Walking an Antibody Fv Across a Recombinase Domain-Containing Protein

The target is a recombinase domain-containing protein from Phreatobacter, and the sequence used may be only one domain of it.

Target sequence: MTSGKARDDNEMARALFDGFVDAILPVIRDYLAHGTRDHAAIAEAFNARGIPCWGRERWIATDIRMVLSHGQTRQQASTR

The binder is an antibody Fv, a heavy-chain variable domain paired with a light-chain one, and residues are numbered sequentially along each chain as shown.

Starting design: VH: EVKLQESGGGLVQPGGSLKLSCATSGFTFSSYPMYWVRQTPEKRLEWVAYISQSGSEKYYPDTVKGRFTISRDNAKNTLYLQMSRLKSEDTAMYYCARGLDGDLMDYWGQGTTVTVSS VL: DIVLTQSPSSLSASLGDTITITCHASQNVIDVLSWYQQKPGNIPKLLIYKASTLHTGVPSRFSGSGSGTGFTLTISSLQPEDIATYYCQQTFSLTLTFGGGTKLEIK

Computed backbone of the complex, before any changes:
Amino acid sequence: MTSGKARDDNEMARALFDGFVDAILPVIRDYLAHGTRDHAAIAEAFNARGIPCWGRERWIATDIRMVLSHGQTRQQASTR
Amino acid sequence: EVKLQESGGGLVQPGGSLKLSCATSGFTFSSYPMYWVRQTPEKRLEWVAYISQSGSEKYYPDTVKGRFTISRDNAKNTLYLQMSRLKSEDTAMYYCARGLDGDLMDYWGQGTTVTVSS
Amino acid sequence: DIVLTQSPSSLSASLGDTITITCHASQNVIDVLSWYQQKPGNIPKLLIYKASTLHTGVPSRFSGSGSGTGFTLTISSLQPEDIATYYCQQTFSLTLTFGGGTKLEIK
Repeated sequence: MTSGKARDDNEMARALFDGFVDAILPVIRDYLAHGTRDHAAIAEAFNARGIPCWGRERWIATDIRMVLSHGQTRQQASTR
Repeated sequence: EVKLQESGGGLVQPGGSLKLSCATSGFTFSSYPMYWVRQTPEKRLEWVAYISQSGSEKYYPDTVKGRFTISRDNAKNTLYLQMSRLKSEDTAMYYCARGLDGDLMDYWGQGTTVTVSS
Repeated sequence: DIVLTQSPSSLSASLGDTITITCHASQNVIDVLSWYQQKPGNIPKLLIYKASTLHTGVPSRFSGSGSGTGFTLTISSLQPEDIATYYCQQTFSLTLTFGGGTKLEIK
């Protein structure tokens, strides 16, 4: 049953990451709506606010773009 | 010693205006974001305004947006809140608070009371 | 806006008791939740941040836990000076919000 445990762990990790993205995405969109379009600036705002980054000690612009990209992919899948 | 002291509260009629001040000392004012938070007579705490270190970013909840303006004078170590078109719902004790990383409010002033009543 | 719902709204306990206060967020705030203490007639004081980290000078009988939408503040070995109203706060959103408060009384 080791394959069942490893599969369950992978599904849990995916669910945790999706939950993280779902929580963060609205906050990123709020910054964009308030005129902060530079992803590096949003990343630094997140660091100043103490918002934890997924798998990294601090946010960088790439992390902001990764969250945005993941949200677009999920939104496109749901509208089909 | 970090000190914050609010002033400028008082009794006003609905539709009136007030400007609150928060004099600060004991820290490098320009290095910290600042907040206004109010406490209603029912003891609810409500965030009212945020201003970044330089004053370039300002945020408000919808309840006061367009009516309240936060500002700071880093040369005078003073924070301000301009309140306009005051409503009875704005009656509260108004606190200024110093922000830390993580938007923690580690030092609060003693508050100044604003009463909006006819 | 992220609504924080505290439970109970008031609580009466005996000295030496252990009590818990809960805070439920209407949306996931990860761990970006703080607790404040306001003693009668005083200003609010930061107790806990990032859900579980004690602010400097806070007695170790205070502890916090939780993540996502469910958070608790625990006070063990209740002391007379713990008479206060306790508030949770989220600073995850651009629109910062507080819980409604939990008033603690000692019988």

Every structure and every outcome below is a structure prediction model's opinion of the interface, not a laboratory measurement.

The first round made two light-chain substitutions in CDR-L3, threonine 91 to methionine and serine 93 to alanine. Predicted binding was about the same, so the template stayed as it was. In the template, both residues made hydrogen bonds to target Arg49 through their own backbones, and both replacements kept them. Met91 also rested against Arg49. A likely reason for the small effect is that a backbone bond does not depend directly on the side chain being exchanged.

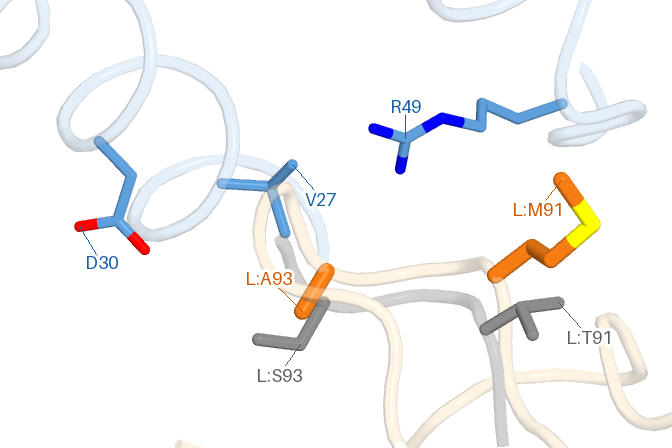
Light-chain threonine 91 to methionine and serine 93 to alanine, with the old side chains in gray, the new ones in orange and target residues Val27, Asp30 and Arg49 in blue. Only one of the repeated predictions is pictured each time, with dashes for its possible hydrogen bonds; the description keeps to bonds found in a majority of the models.

The next round tested a single heavy-chain substitution in CDR-H2, glutamate 57 to isoleucine. The modelled interface deteriorated, and the template was kept. Glu57 had made only light contact with target Thr36, and Ile57 made no lasting contact with the target at all. Isoleucine's side chain is nonpolar and cannot hydrogen-bond, which probably suits it poorly to a place beside a threonine.

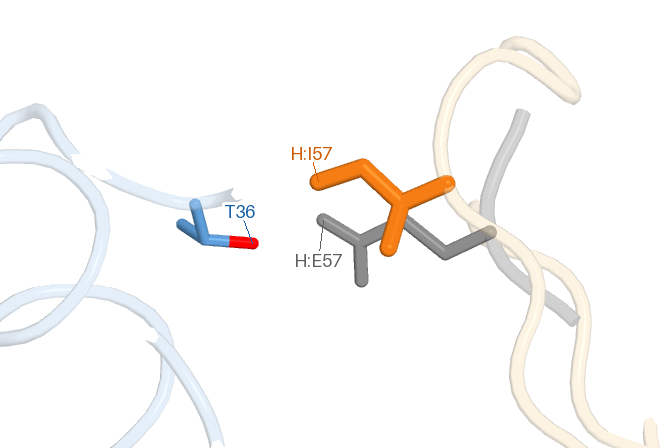
Heavy-chain glutamate 57 to isoleucine, shown with target residue Thr36.

The same heavy-chain position was then changed from glutamate 57 to glutamine. This variant was predicted to bind about as well as the template, which did not change. Gln57 sat lightly against target Thr36 and Ala41. Elsewhere, heavy-chain Asp101 gained a salt bridge with target Arg58, while heavy-chain Tyr59 lost its contact with target His34. Glutamine lacks glutamate's charge but remains polar, so polarity may matter more here than charge.

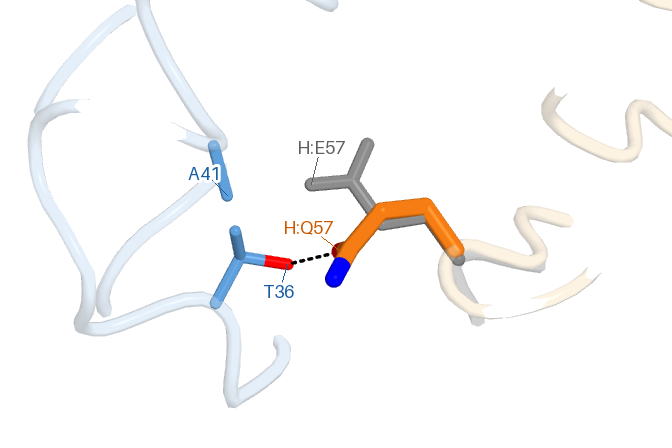
Heavy-chain glutamate 57 to glutamine, with the old binder laid onto the new pose, near target residues Thr36 and Ala41.

Two neighboring light-chain substitutions in CDR-L3 came next: phenylalanine 92 to lysine and serine 93 to aspartate. Predicted binding was far weaker, and neither was carried forward. Phe92 had lain against target Ala23, Ile24, Val27 and Ile51, a nonpolar patch, and both residues had made backbone hydrogen bonds to target Arg49. The model could not place the changed loop reliably, so there are no new contacts to interpret. Putting a charged lysine where an aromatic ring had met nonpolar residues is a plausible cause, but the pair cannot be separated.

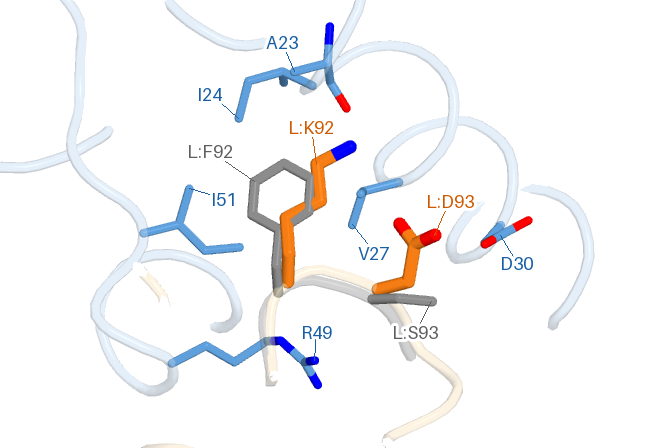
Light-chain phenylalanine 92 to lysine and serine 93 to aspartate, laid onto the earlier design's pose, with target residues Ala23, Ile24, Val27, Asp30, Arg49 and Ile51.

Light-chain phenylalanine 92 was next changed to valine, on its own. The modelled interface deteriorated, and the template kept its phenylalanine. Val92 made only slight contact with target Ile24, Val27, Arg49 and Ile51, and its backbone bond to Arg49 was gone. Light-chain Asn28 gained a hydrogen bond to the backbone of target Gly19, without rescuing the result. Valine is nonpolar but much smaller than phenylalanine, so it probably covers less of this patch.

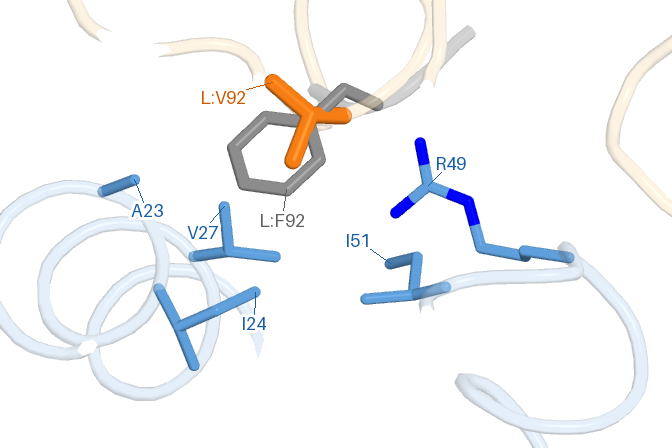
Light-chain phenylalanine 92 to valine, with target residues Ala23, Ile24, Val27, Arg49 and Ile51.

In CDR-L1, light-chain isoleucine 30 was changed to serine. The variant was predicted to bind far more weakly, and the template was retained. Ile30 had nestled among target Phe20, Ile24 and Pro52, all nonpolar. With serine there, the model gave no dependable placement. A small, polar side chain likely offers little to such a surface.

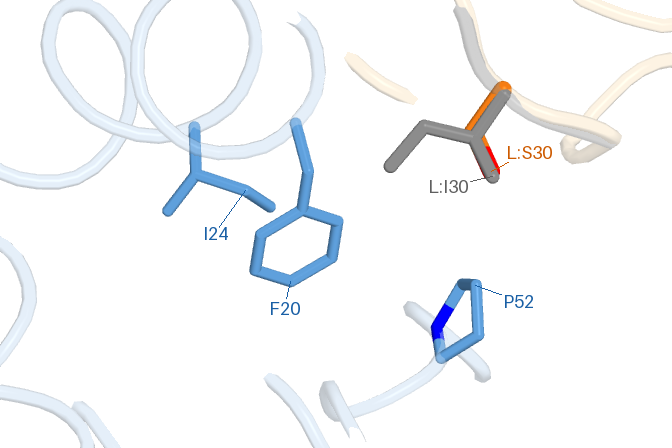
Light-chain isoleucine 30 to serine, laid onto the earlier design's pose, with target residues Phe20, Ile24 and Pro52.

Close by in the same loop, light-chain asparagine 28 became serine. Predicted binding was weaker, and the substitution was dropped. Asn28 had sat against target Ala23; Ser28 only grazed it. Serine is the shorter of the two, which may explain the thinner contact.

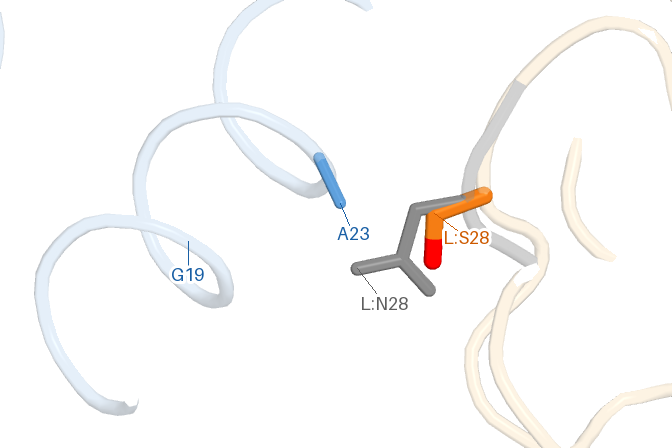
Light-chain asparagine 28 to serine, with target residues Gly19 and Ala23.

The following round paired heavy-chain leucine 100 to glycine, in CDR-H3, with light-chain isoleucine 30 to leucine, in CDR-L1. The modelled interface improved, so both substitutions entered the template. Leu100 had made no lasting target contact, and Gly100 came only lightly near target Ala48. Leu30 kept the contacts with target Phe20 and Pro52 but lost the one with Ile24. Meanwhile, heavy-chain Glu57 settled against target Ala41, heavy-chain Asp101 formed a salt bridge with target Arg58, and heavy-chain Gly102 formed a hydrogen bond between its backbone and that of target Asn47. Some light-chain contacts disappeared, including one between Phe92 and target Ile51. Leucine is as nonpolar as isoleucine, which fits its acceptance at position 30, but the gain cannot be assigned to either substitution.

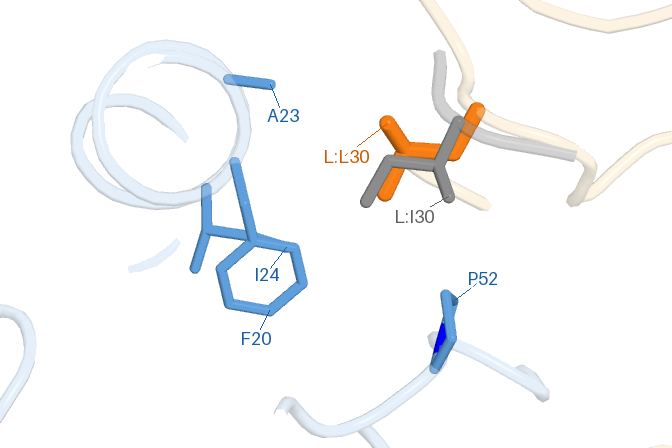
Light-chain isoleucine 30 to leucine, with target residues Phe20, Ala23, Ile24 and Pro52.

Against this updated template, two light-chain substitutions in CDR-L3 were combined: threonine 91 to valine and leucine 96 to glutamate. Predicted binding stayed level, and neither was adopted. Thr91 had used its side chain to hydrogen-bond to the backbone of target Arg49; Val91 made a bond to Arg49 through its own backbone instead. Glu96 stayed against Arg49 and added a salt bridge, as opposite charges allow. That extra link brought no predicted gain, and the contacts do not say why.

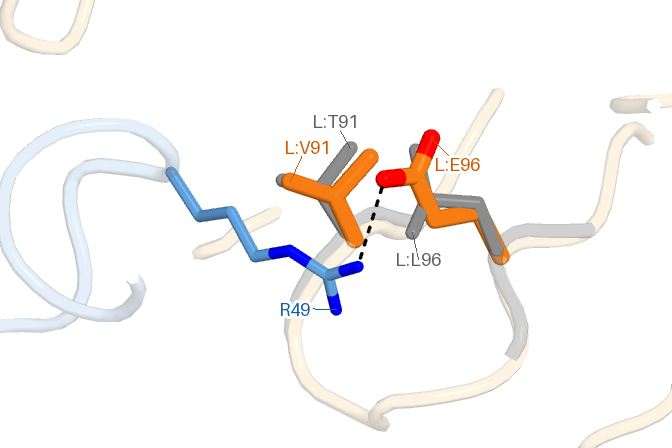
Light-chain threonine 91 to valine and leucine 96 to glutamate, with target residue Arg49.

Another light-chain pair followed, valine 32 to phenylalanine in CDR-L1 and phenylalanine 92 to methionine in CDR-L3. This combination was predicted to bind far more weakly, and the template did not move. Val32 had rested on target Gly50 and Ile51, and Phe92 on Ala23, Ile24 and Val27. Neither replacement could be placed with confidence. The change in size at both positions may have upset the fit, though the round cannot show which substitution did more harm.

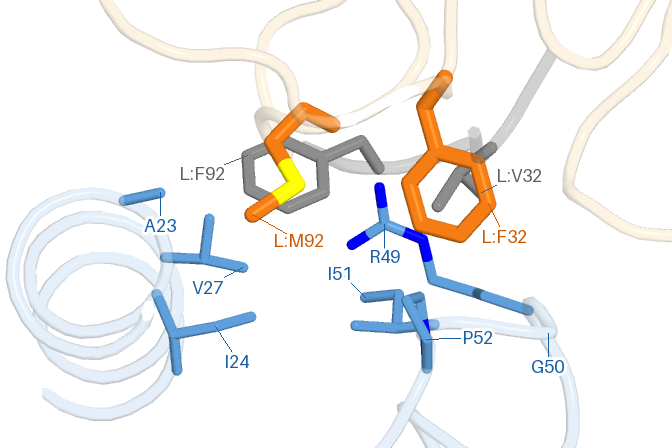
Light-chain valine 32 to phenylalanine and phenylalanine 92 to methionine, with target residues Ala23, Ile24, Val27, Arg49, Gly50, Ile51 and Pro52.

Heavy-chain glutamate 57 to valine was then joined to light-chain leucine 94 to asparagine, in CDR-L3. The modelled interface deteriorated, leaving the template in place. Glu57 had hydrogen-bonded to target Thr36 and sat against Ala41, whereas Val57 made only faint contacts. Leu94 had touched target Asp30, Tyr31 and His34; Asn94 gained hydrogen bonds to Asp30, Arg49 and the backbone of Val27, but kept only Tyr31 as a surface it rested on. Valine, like isoleucine earlier, cannot replace glutamate's polar side chain, a likely contributor, although the share due to Asn94 is unknown.

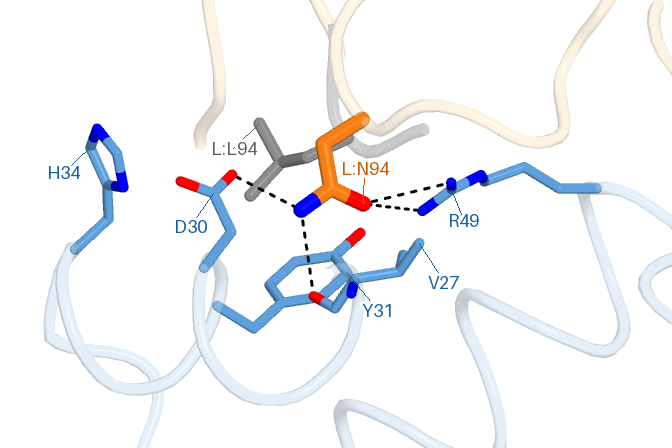
Light-chain leucine 94 to asparagine, with target residues Val27, Asp30, Tyr31, His34 and Arg49.

Two heavy-chain substitutions came together next, proline 33 to isoleucine in CDR-H1 and tyrosine 59 to serine in CDR-H2. Predicted binding fell by a large margin, and both were discarded. Position 33 touched target Ala48 only lightly before and after. Tyr59 had lain against target Tyr31 and Thr36 and hydrogen-bonded to Thr36; Ser59 made no lasting contact. Losing a large aromatic side chain is the likelier cause, but the pairing leaves that unproven.

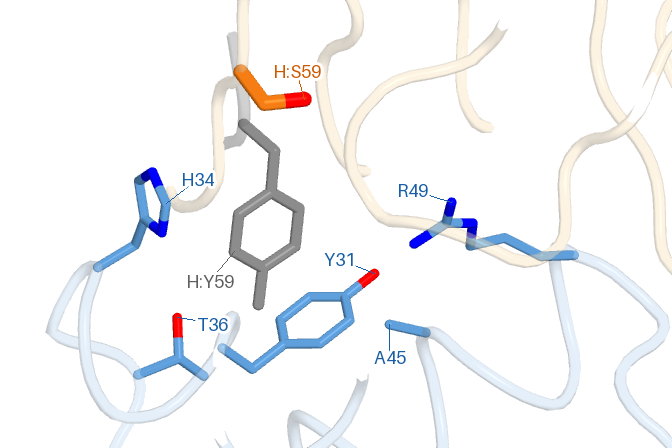
Heavy-chain tyrosine 59 to serine, with target residues Tyr31, His34, Thr36, Ala45 and Arg49.

Heavy-chain tyrosine 50, also in CDR-H2, was changed to methionine. The variant was predicted to bind more tightly, and Met50 joined the template. Tyr50 had only brushed target Ala45 and Ala48, while Met50 lay firmly against target Arg49. Methionine's slim, flexible chain may fit alongside arginine's long one better than a ring does.

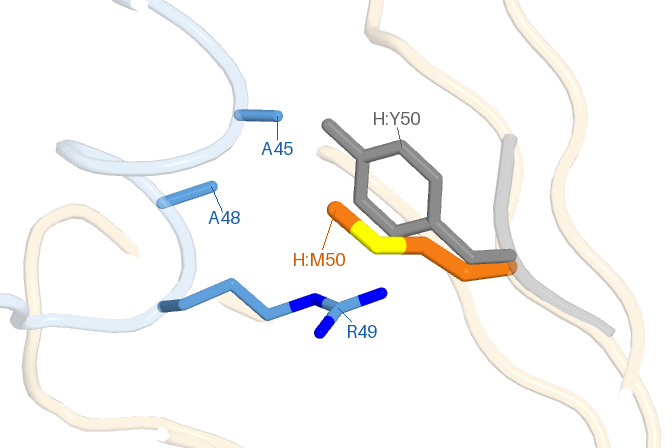
Heavy-chain tyrosine 50 to methionine, with target residues Ala45, Ala48 and Arg49.

With that template, heavy-chain aspartate 101 to asparagine, in CDR-H3, was combined with light-chain leucine 94 to lysine. The modelled interface deteriorated severely, and the template was left alone. Asn101 exchanged the salt bridge with target Arg58 for a hydrogen bond. Lys94 kept Leu94's contacts with target Asp30, Tyr31 and His34 and its backbone bond to Arg49. Heavy-chain Glu57 and Tyr59 both lost their hydrogen bonds to target Thr36. Lysine's positive charge near Arg49 may be unfavorable, but the contacts do not fully account for so large a drop.

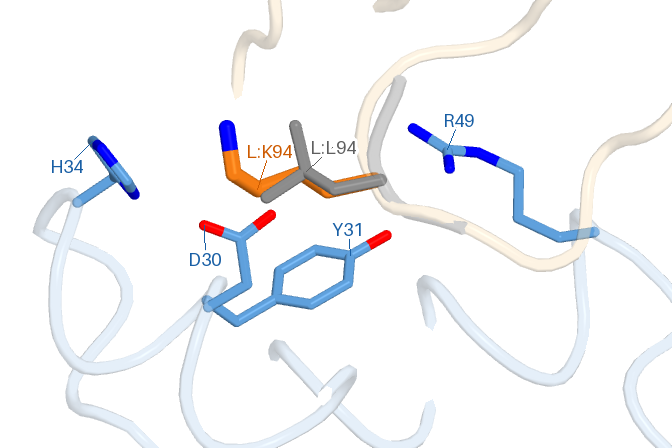
Light-chain leucine 94 to lysine, with target residues Asp30, Tyr31, His34 and Arg49.

A lone substitution in CDR-H3 came next, heavy-chain glycine 102 to valine. Predicted binding was weaker, so glycine remained. The hydrogen bond between the backbones of Gly102 and target Asn47 was lost, and Val102 found no lasting contact to replace it. Valine's added bulk probably prevents the close approach that glycine allows.

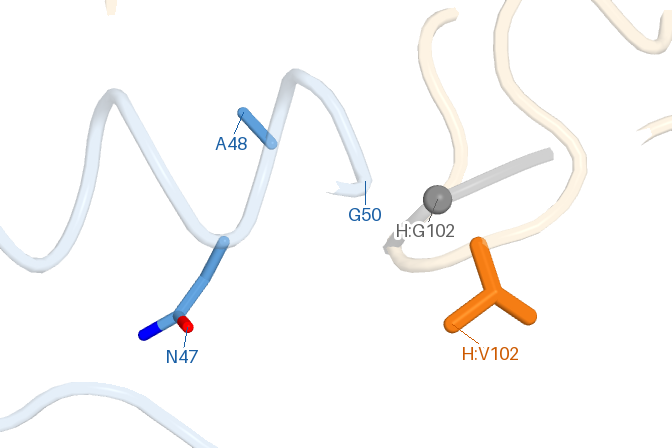
Heavy-chain glycine 102 to valine, with target residues Asn47, Ala48 and Gly50.

Light-chain leucine 30 was then changed to phenylalanine. The variant was predicted to bind more weakly, and Leu30 stayed. Phe30 held on to target Phe20 and Pro52 and added Ala23, but light-chain Phe92 lost its own contact with Ala23. The larger aromatic ring may crowd its neighbor, so being nonpolar seems insufficient here.

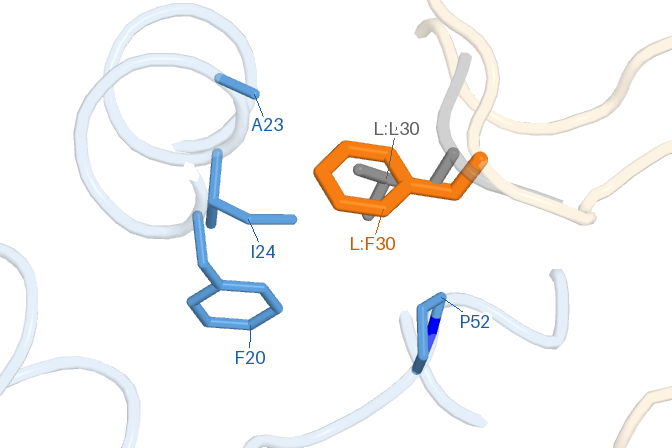
Light-chain leucine 30 to phenylalanine, with target residues Phe20, Ala23, Ile24 and Pro52.

Two heavy-chain substitutions in CDR-H3 were made together, aspartate 101 to isoleucine and leucine 104 to glycine. Predicted binding was essentially unchanged, and the template stood. Ile101 gave up the salt bridge with target Arg58 for faint contact with Asn47 and Ala48, and Gly104 lost Leu104's contact with target Arg49. The contacts do not explain why these losses cost so little; one substitution may have offset the other.

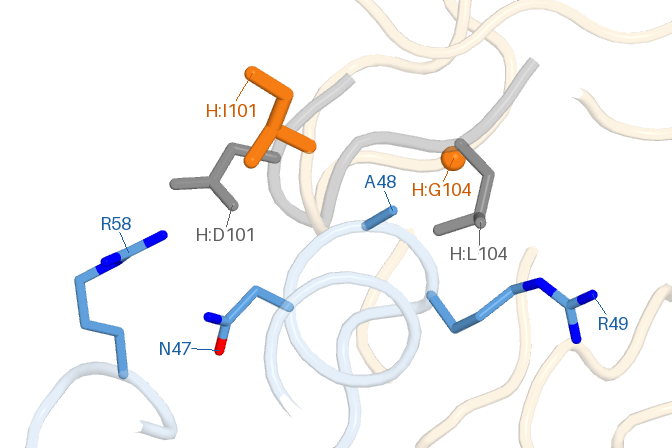
Heavy-chain aspartate 101 to isoleucine and leucine 104 to glycine, with target residues Asn47, Ala48, Arg49 and Arg58.

The last round changed light-chain asparagine 28 to glutamine. Predicted binding was again about the same, and asparagine was kept. Both side chains touched target Ala23 only lightly. Glutamine is slightly longer but carries the same amide group, which may be why it was tolerated where serine was not.

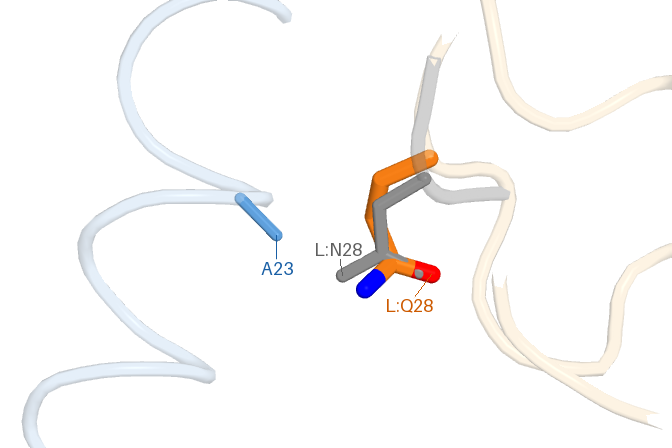
Light-chain asparagine 28 to glutamine, with target residue Ala23.

The overall best was therefore the template carrying heavy-chain leucine 100 to glycine and tyrosine 50 to methionine, plus light-chain isoleucine 30 to leucine. Its predicted binding was far stronger than the starting design's.

Final design: VH: EVKLQESGGGLVQPGGSLKLSCATSGFTFSSYPMYWVRQTPEKRLEWVAMISQSGSEKYYPDTVKGRFTISRDNAKNTLYLQMSRLKSEDTAMYYCARGGDGDLMDYWGQGTTVTVSS VL: DIVLTQSPSSLSASLGDTITITCHASQNVLDVLSWYQQKPGNIPKLLIYKASTLHTGVPSRFSGSGSGTGFTLTISSLQPEDIATYYCQQTFSLTLTFGGGTKLEIK

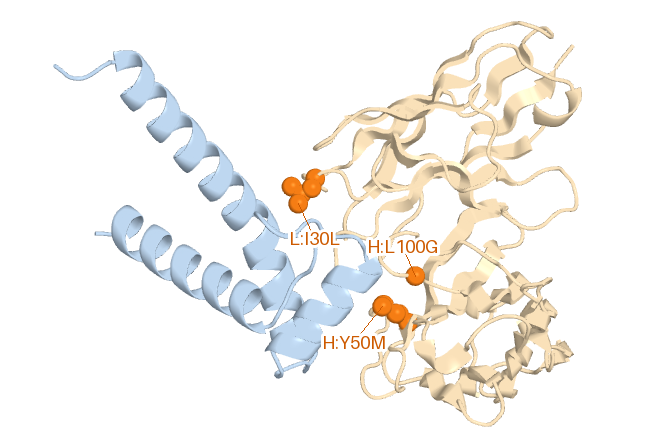
The whole final complex, with the target in pale blue, the binder in pale orange and the side chains that differ from the start as orange spheres.

What this target wants, as far as the predictions go, is a light chain that covers its nonpolar patch and a heavy chain that adds polar and aromatic contacts beside it. At light-chain position 30, they favor a mid-sized aliphatic side chain against target Phe20 and Pro52: serine was much worse, and phenylalanine was worse than leucine. At light-chain position 92, they favor phenylalanine over target Ala23, Ile24 and Val27. Valine alone was worse, while lysine and methionine failed only in combinations. Position 28 prefers an amide, asparagine or glutamine, to serine.

On the heavy chain, position 57 favors a polar side chain near target Thr36, with glutamate and glutamine similar and isoleucine worse. Methionine suits position 50, against target Arg49, and glycine suits position 102. Tyrosine 59 looks valuable, but its replacement was tested only alongside another change. Light-chain Leu94 is also best kept, with the same doubt.

Other positions look more forgiving. Light-chain 91 accepted methionine and valine, each in a pair, and the paired changes at heavy-chain 101 and 104 cost little, even with a salt bridge lost. The predictions therefore favor protecting the nonpolar contacts first, avoiding charge or small polar groups there, and not counting on an added salt bridge to improve binding.